Student: The target is a bacterial DUF4286 domain-containing protein: MFLFNVTTHLDEAQEAEWLHWMQEEHIPTLLKGDYFNSATLTKVMVEEPMGGVTYTVQYTTDHKAIINGLYDRQAADLEAQLMKKFGSEVLSFKTPLKIIGQY

The starting binder is a nanobody, numbered sequentially along its chain: DVQLVESGGGLVQPGGSLRLSCAASGDISSALKLGWYRQAPGKQRELVATINDGYYTKYADSVKGRFTISRDNAKNTVYLQMNSLRPEDTAVYYCNALLPNGIRLVKRYWGQGTLVTVSS

Co-folded model of the target and the binder:
């Protein structure tokens, strides 16, 4: 079992539109594919001075090979979609994780 | 932690050029965004230019076409080339970096600033 963690930092001015798009369009679209089983969207409660908000989405999957395919070949397409929709101030980074245990 | 140190400020005539450098003590290749901000006396700090990890740039309207931001990840340095300088460009210029901090957080770093004076 694997997690694909995406952390996104953005300005408060874009927060409402970005969050709406994530919940109503982007996450549902990713879950309709065969890559991810579930997603957990969270807001980071520790914020930096000088503004901005940070969110994480953790996607679950059984398929390490699917994560590598999405991480490698789809990353550029996803980054271009974000740039087109929200511009250069919506910033993200990705971390693949292996679940070792749940308690 | 990353320390940022600006250099290249000074006194310059209107129409002149300066190149600001910001040296980082840590690896900035993973930086999500690097930028330059400025603060004139009695004014709030304002954005001048940013460059993200995809190399997309953003400029304040007042500097478009005159200033160019660039990053050199191998040298851990971000630059601001300032051309056609005007008296209203007089300010303390600050380097800024936004980096991942773990897998869920970001952290913003500021330099100490370098003074640019454009005097007619």
């Amino acid at each position: 079992m694997f997690l694909f963690n995406v952390t996104t930092h953005l300005d408060e001015a874009q927060e409402a539109e970005w969050l709406h798009w994530m919940q109503e369009e982007h996450i549902p679209t990713l879950l309709k594919g065969d890559y991810f089983n579930s997603a957990t969207l969270t807001k980071v409660m520790v914020e930096e001075p000088m503004g901005g908000v940070t969110y994480t989405v953790q996607y679950t999957t059984d398929h390490k090979a699917i994560i590598n395919g999405l991480y490698d070949r789809q990353a550029a397409d996803l980054e271009a979609q974000l740039m087109k929709k929200f511009g250069s101030e919506v910033l993200s980074f990705k971390t693949p994780l292996k679940i070792i245990g749940q308690y | 932690d990353v320390q940022l140190v600006e250099s290249g400020g000074g006194l310059v005539q209107p129409g002149g050029s300066l190149r600001l450098s910001c040296a980082a003590s840590g690896d900035i290749s993973s930086a999500l965004k690097l930028g330059w901000y400025r603060q004139a006396p009695g004014k709030q700090r304002e954005l001048v230019a940013t460059i993200n990890d995809g190399y997309y740039t953003k400029y304040a309207d007042s500097v478009k076409g005159r200033f160019t931001i660039s990053r050199d990840n191998a040298k851990n340095t971000v630059y601001l080339q300032m051309n056609s300088l005007r008296p209203e460009d007089t300010a303390v210029y600050y380097c800024n970096a936004l980096l991942p901090n773990g897998i869920r957080l970001v952290k913003r770093y500021w330099g100490q600033g370098t003074l640019v004076t454009v005097s007619s």

Where do they meet?

Tutor: Mainly on the target's strands, around Thr7, His9, Leu91 and Phe93, with a loop bearing Glu89 and a helix bearing Glu79 and Met83 alongside. All structures and binding effects here are computed and would need experimental confirmation. Each candidate is compared with the parent, the best design so far.

Student: Is binding better after changing leucine 98 to arginine in CDR3?

Tutor: No, it's predicted to be far worse. Leu98 packs against the target's His9, and with arginine no reliable complex emerges. A long, charged side chain probably fits poorly here.

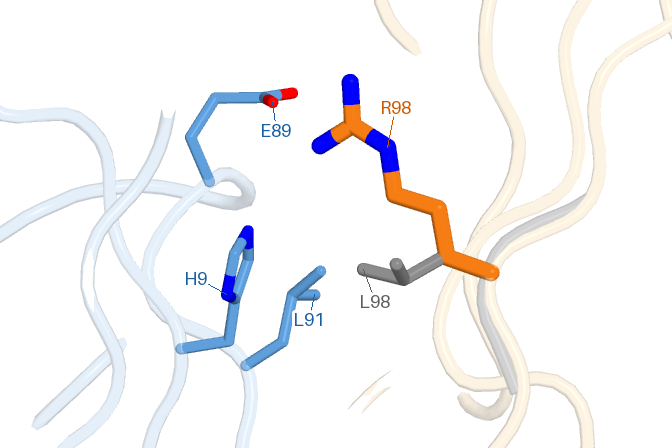
Leucine 98 (gray) to arginine (orange), overlaid on the parent's pose, with target His9, Glu89 and Leu91 (blue). Only one of the repeated predictions is pictured each time, with dashes for its possible hydrogen bonds; the text goes by what most predictions agree on, which may be fewer bonds.

Student: What's the verdict on leucine 105 to histidine, also in CDR3?

Tutor: Favorable: stronger predicted binding, so this becomes the parent. Leucine grazes the target's Val44 and Phe93, and histidine also brushes Val46. Such light contacts don't clearly explain the gain.

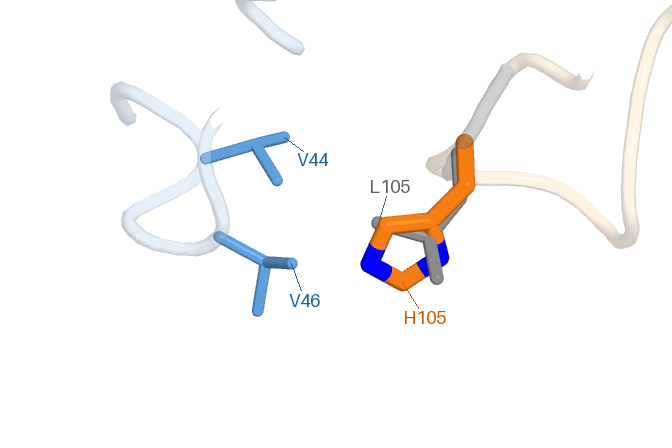
Leucine 105 to histidine, with target Val44 and Val46.

Student: Does tyrosine 56 to arginine in CDR2 hurt or help?

Tutor: It hurts badly in the prediction, leaving the binder's placement uncertain. Tyr56 rests on the target's Met83. Aromatic rings pair well with methionine, and arginine is presumably a poor substitute.

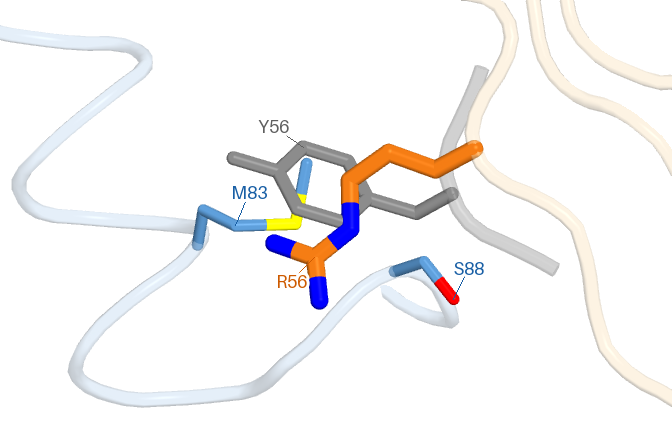
Tyrosine 56 to arginine, with target Met83 and Ser88.

Student: How does isoleucine 103 to glutamate in CDR3 affect affinity?

Tutor: Predicted affinity drops sharply, with no convincing binding arrangement. Ile103 packs on the target's Thr95 while its backbone hydrogen-bonds to Asn5 and Thr7. Holding a charge against these strands may cost too much in lost hydration.

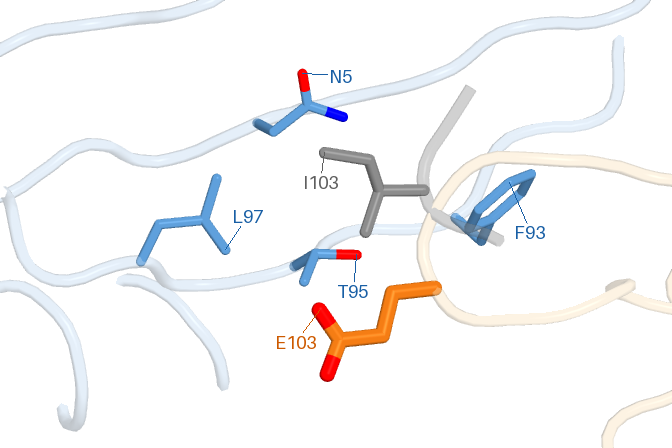
Isoleucine 103 to glutamate, overlaid on the parent's pose, with target Asn5, Phe93, Thr95 and Leu97.

Student: Would isoleucine 103 to proline strengthen the grip?

Tutor: No, the modelled grip is much weaker, again without a dependable pose. Proline is nonpolar but restricts the backbone and lacks an amide hydrogen, so this position may need both isoleucine's packing and its backbone bonding.

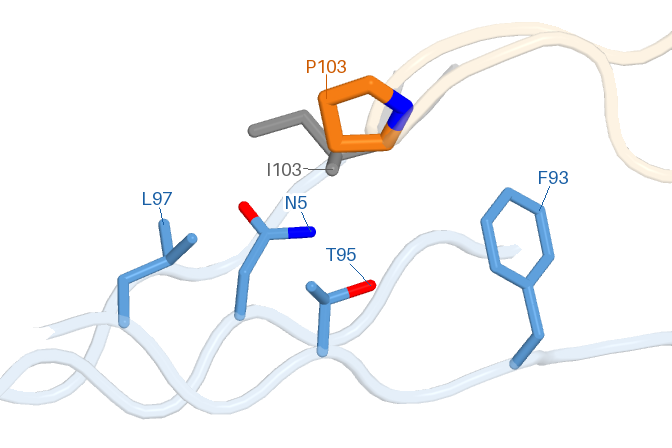
Isoleucine 103 to proline, overlaid on the parent's pose, with target Asn5, Phe93, Thr95 and Leu97.

Student: Could arginine 104 to proline, with histidine 105 to leucine, give a tighter hold?

Tutor: No, a far looser one is predicted. Pro104 keeps arginine's contact with the target's Thr56 and adds Val44, while Leu105 loses Val46. The binder's Ile103 reaches Leu97 but loses its backbone bonds to Asn5 and Thr7. Proline may distort the loop, though the pair also undoes the earlier gain at 105, so the blame is unclear.

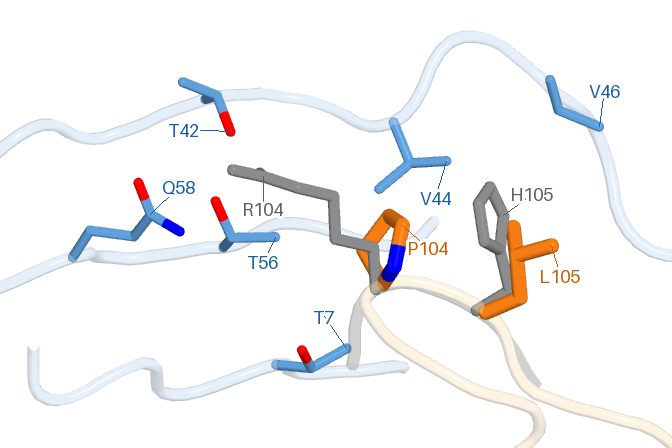
Arginine 104 to proline and histidine 105 to leucine, with target Thr7, Val44, Val46 and Thr56.

Student: Is binding better after lysine 58 to glutamine in CDR2?

Tutor: No, it's computed to be much worse. Lysine only skims the target's Ser88 and Glu89, whereas glutamine hydrogen-bonds to the first and packs on the second. Those closer contacts don't account for the loss.

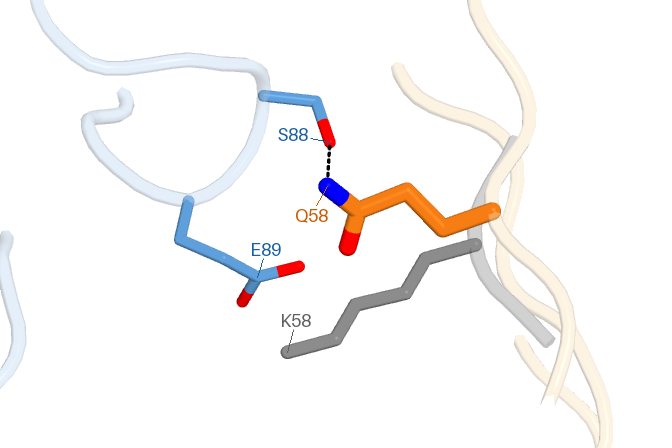
Lysine 58 to glutamine, with target Ser88 and Glu89.

Student: What's the verdict on arginine 104 to isoleucine?

Tutor: Favorable: binding is predicted to strengthen, and this is the new parent. Both residues pack on the target's Thr56, and the binder's Thr50 now hydrogen-bonds to Glu89. Isoleucine may supply nonpolar packing while preserving the extended backbone that proline could disturb.

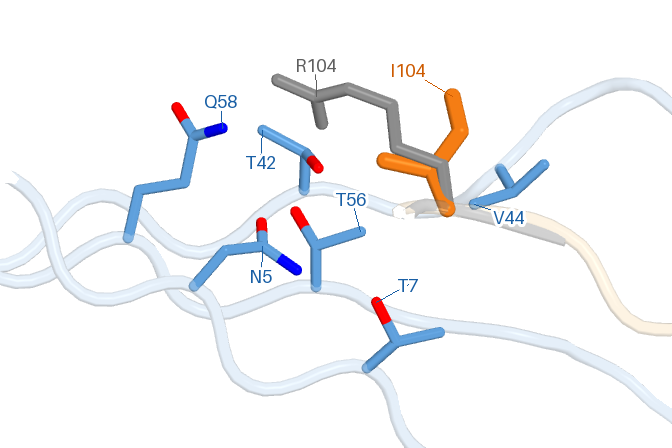
Arginine 104 to isoleucine, with target Thr7, Val44 and Thr56.

Student: Tell me whether leucine 98 to histidine hurts or helps.

Tutor: It hurts predicted binding greatly. Position 98 trades the target's His9 for Met50 and Leu91, and the binder's Val106 also meets Met50. Meanwhile, CDR2 loses its hydrogen bonds to Glu89 and Ser88, along with Lys58's packing on Glu89. Taken with arginine, this suggests that 98 prefers an aliphatic side chain.

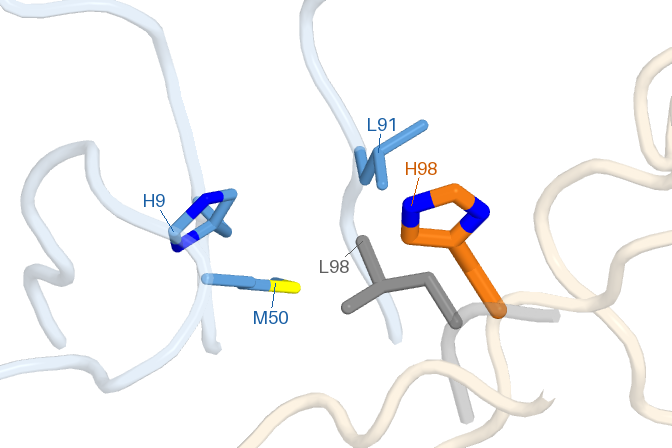
Leucine 98 to histidine, with target His9, Met50 and Leu91.

Student: Evaluate the effect of proline 100 to valine in CDR3.

Tutor: Computed affinity decreases. Both residues pack on the target's Phe93, so the contacts offer no explanation. Proline's compact, rigid ring may help shape the loop.

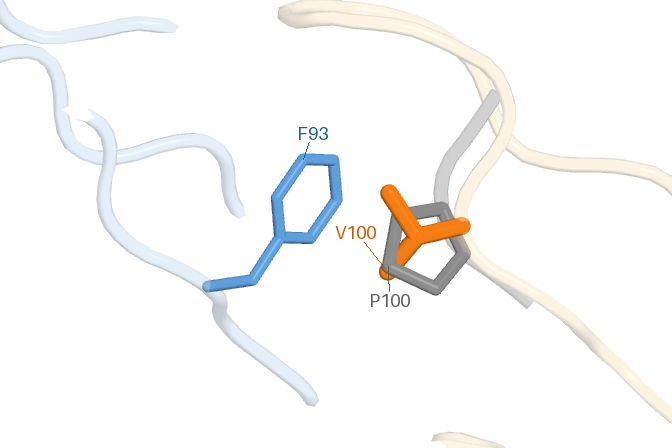
Proline 100 to valine, with target Phe93.

Student: Would lysine 33 to glutamine in CDR1, with lysine 58 to asparagine, strengthen the grip?

Tutor: Yes, the predicted grip strengthens, and both changes enter the parent. At 33, a hydrogen bond replaces the salt bridge to the target's Glu89, and packing on Leu91 remains. At 58, packing on Glu89 fades to light contact with it and Ser88. Neither change can be credited alone, but the salt bridge appears dispensable in this combination.

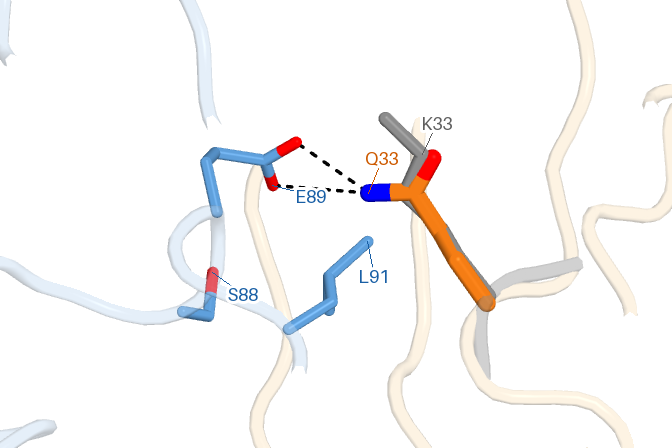
Lysine 33 to glutamine, with target Ser88, Glu89 and Leu91.

Student: Could asparagine 52 to leucine in CDR2, with valine 106 to tryptophan in CDR3, tighten the hold?

Tutor: No, the expected hold is far looser, with no trustworthy pose. Asn52 hydrogen-bonds to the backbone of the target's Ser88, which leucine's side chain cannot do. Val106 packs on His9, where tryptophan may be too bulky. Either or both could be responsible.

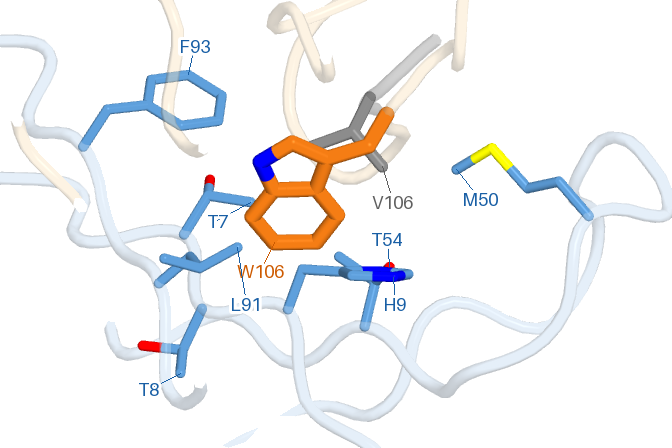
Valine 106 to tryptophan, overlaid on the parent's pose, with target Thr7, His9, Met50 and Phe93.

Student: Is binding better after proline 100 to tyrosine?

Tutor: No, it's predicted to be far worse, and the complex becomes uncertain. Like valine, tyrosine gives up proline's rigidity, and it may also crowd the target's Phe93.

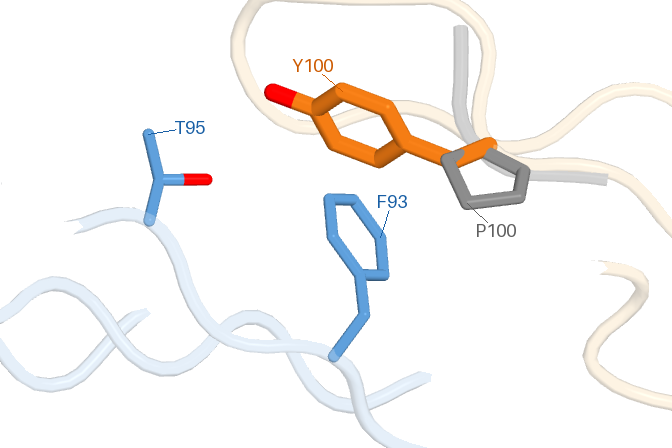
Proline 100 to tyrosine, overlaid on the parent's pose, with target Phe93 and Thr95.

Student: What's the verdict on glycine 102 to tyrosine in CDR3?

Tutor: Unfavorable: much weaker predicted binding. Either residue hardly meets the target's Phe93. The binder's His105 gains a hydrogen bond to Val46's backbone, and its framework Trp110 packs on Met50, but neither explains the drop. Perhaps the loop needs glycine's backbone freedom.

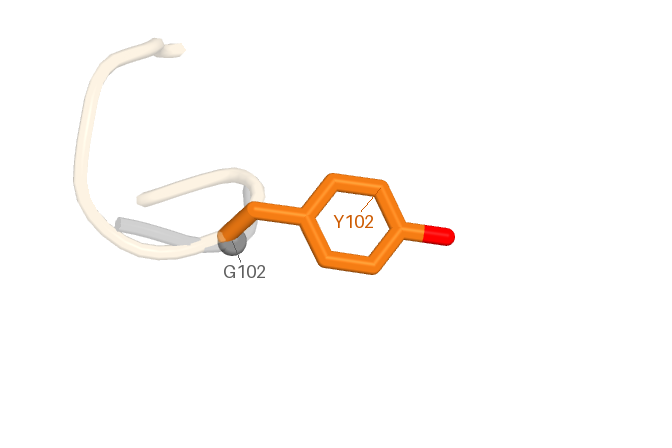
Glycine 102 to tyrosine, with no target residue near enough to draw.

Student: Does glycine 54 to glutamine in CDR2 hurt or help?

Tutor: Neither, by the prediction, so the parent stays. Glutamine packs on the target's Glu79, which glycine only brushes, but this contact seems to add little.

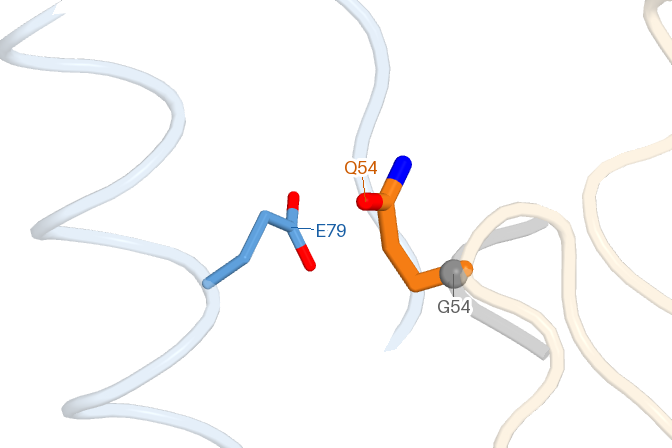
Glycine 54 to glutamine, with target Glu79.

Student: How does aspartate 53 to serine in CDR2 affect affinity?

Tutor: It has no discernible effect on predicted affinity, and the parent stays. Asp53 lies near the target's likewise negative Glu79, while serine makes no lasting contact. Water may already screen the repulsion.

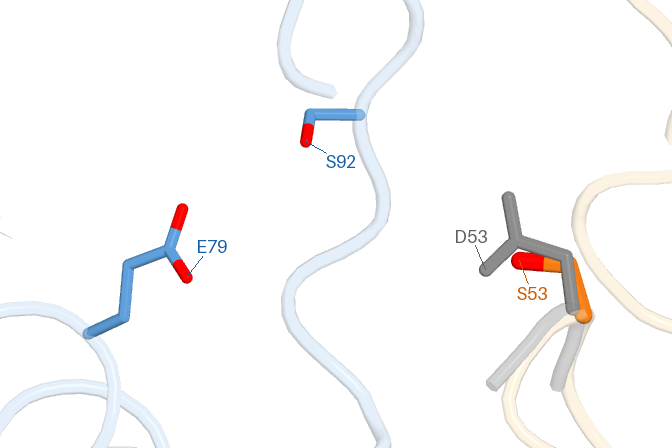
Aspartate 53 to serine, with target Glu79 and Ser92.

Student: Which design is best overall?

Tutor: The one carrying Gln33, Asn58, Ile104 and His105. It has a confidently modelled interface and is predicted to bind far better than the start: DVQLVESGGGLVQPGGSLRLSCAASGDISSALQLGWYRQAPGKQRELVATINDGYYTNYADSVKGRFTISRDNAKNTVYLQMNSLRPEDTAVYYCNALLPNGIIHVKRYWGQGTLVTVSS

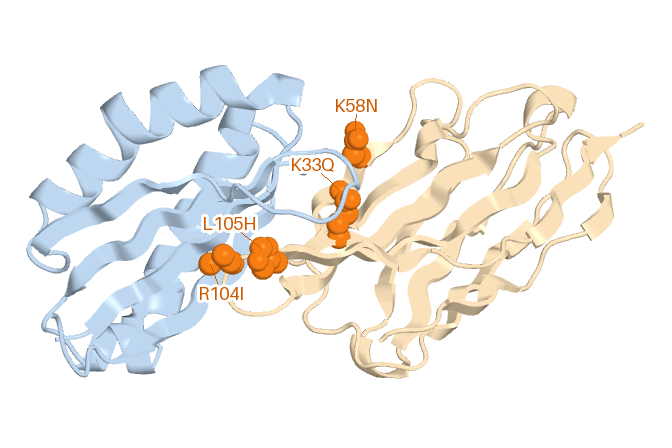
The final complex, with the target pale blue, the binder pale orange and the changed side chains as orange spheres.

Student: So what does this target want from a binder?

Tutor: The predictions favor mostly nonpolar CDR3 side chains against the target's strands: Leu98 and Val106 on His9, Pro100 on Phe93, and Ile104 on Val44 and Thr56. Ile103 packs on Asn5 and Thr95 and keeps a backbone bond to Thr7. Histidine is preferred to leucine at 105.

Elsewhere, the binder's Leu32 covers Leu91 and Phe93, and its aromatic Tyr56 sits on Met83. Neutral polar side chains suit the target's loop, with Gln33 and Thr50 bonding to Glu89 and Asn52 to Ser88's backbone, though Gln33 is supported only together with Asn58.

The predictions argue against charge at binder positions 56, 98 and 103, histidine at 98, glutamine alone at 58, replacing Pro100, bulk at 102, and proline at 103 or possibly 104. The changes facing Glu79 offer little, and extra contacts alone are no guide to a better design.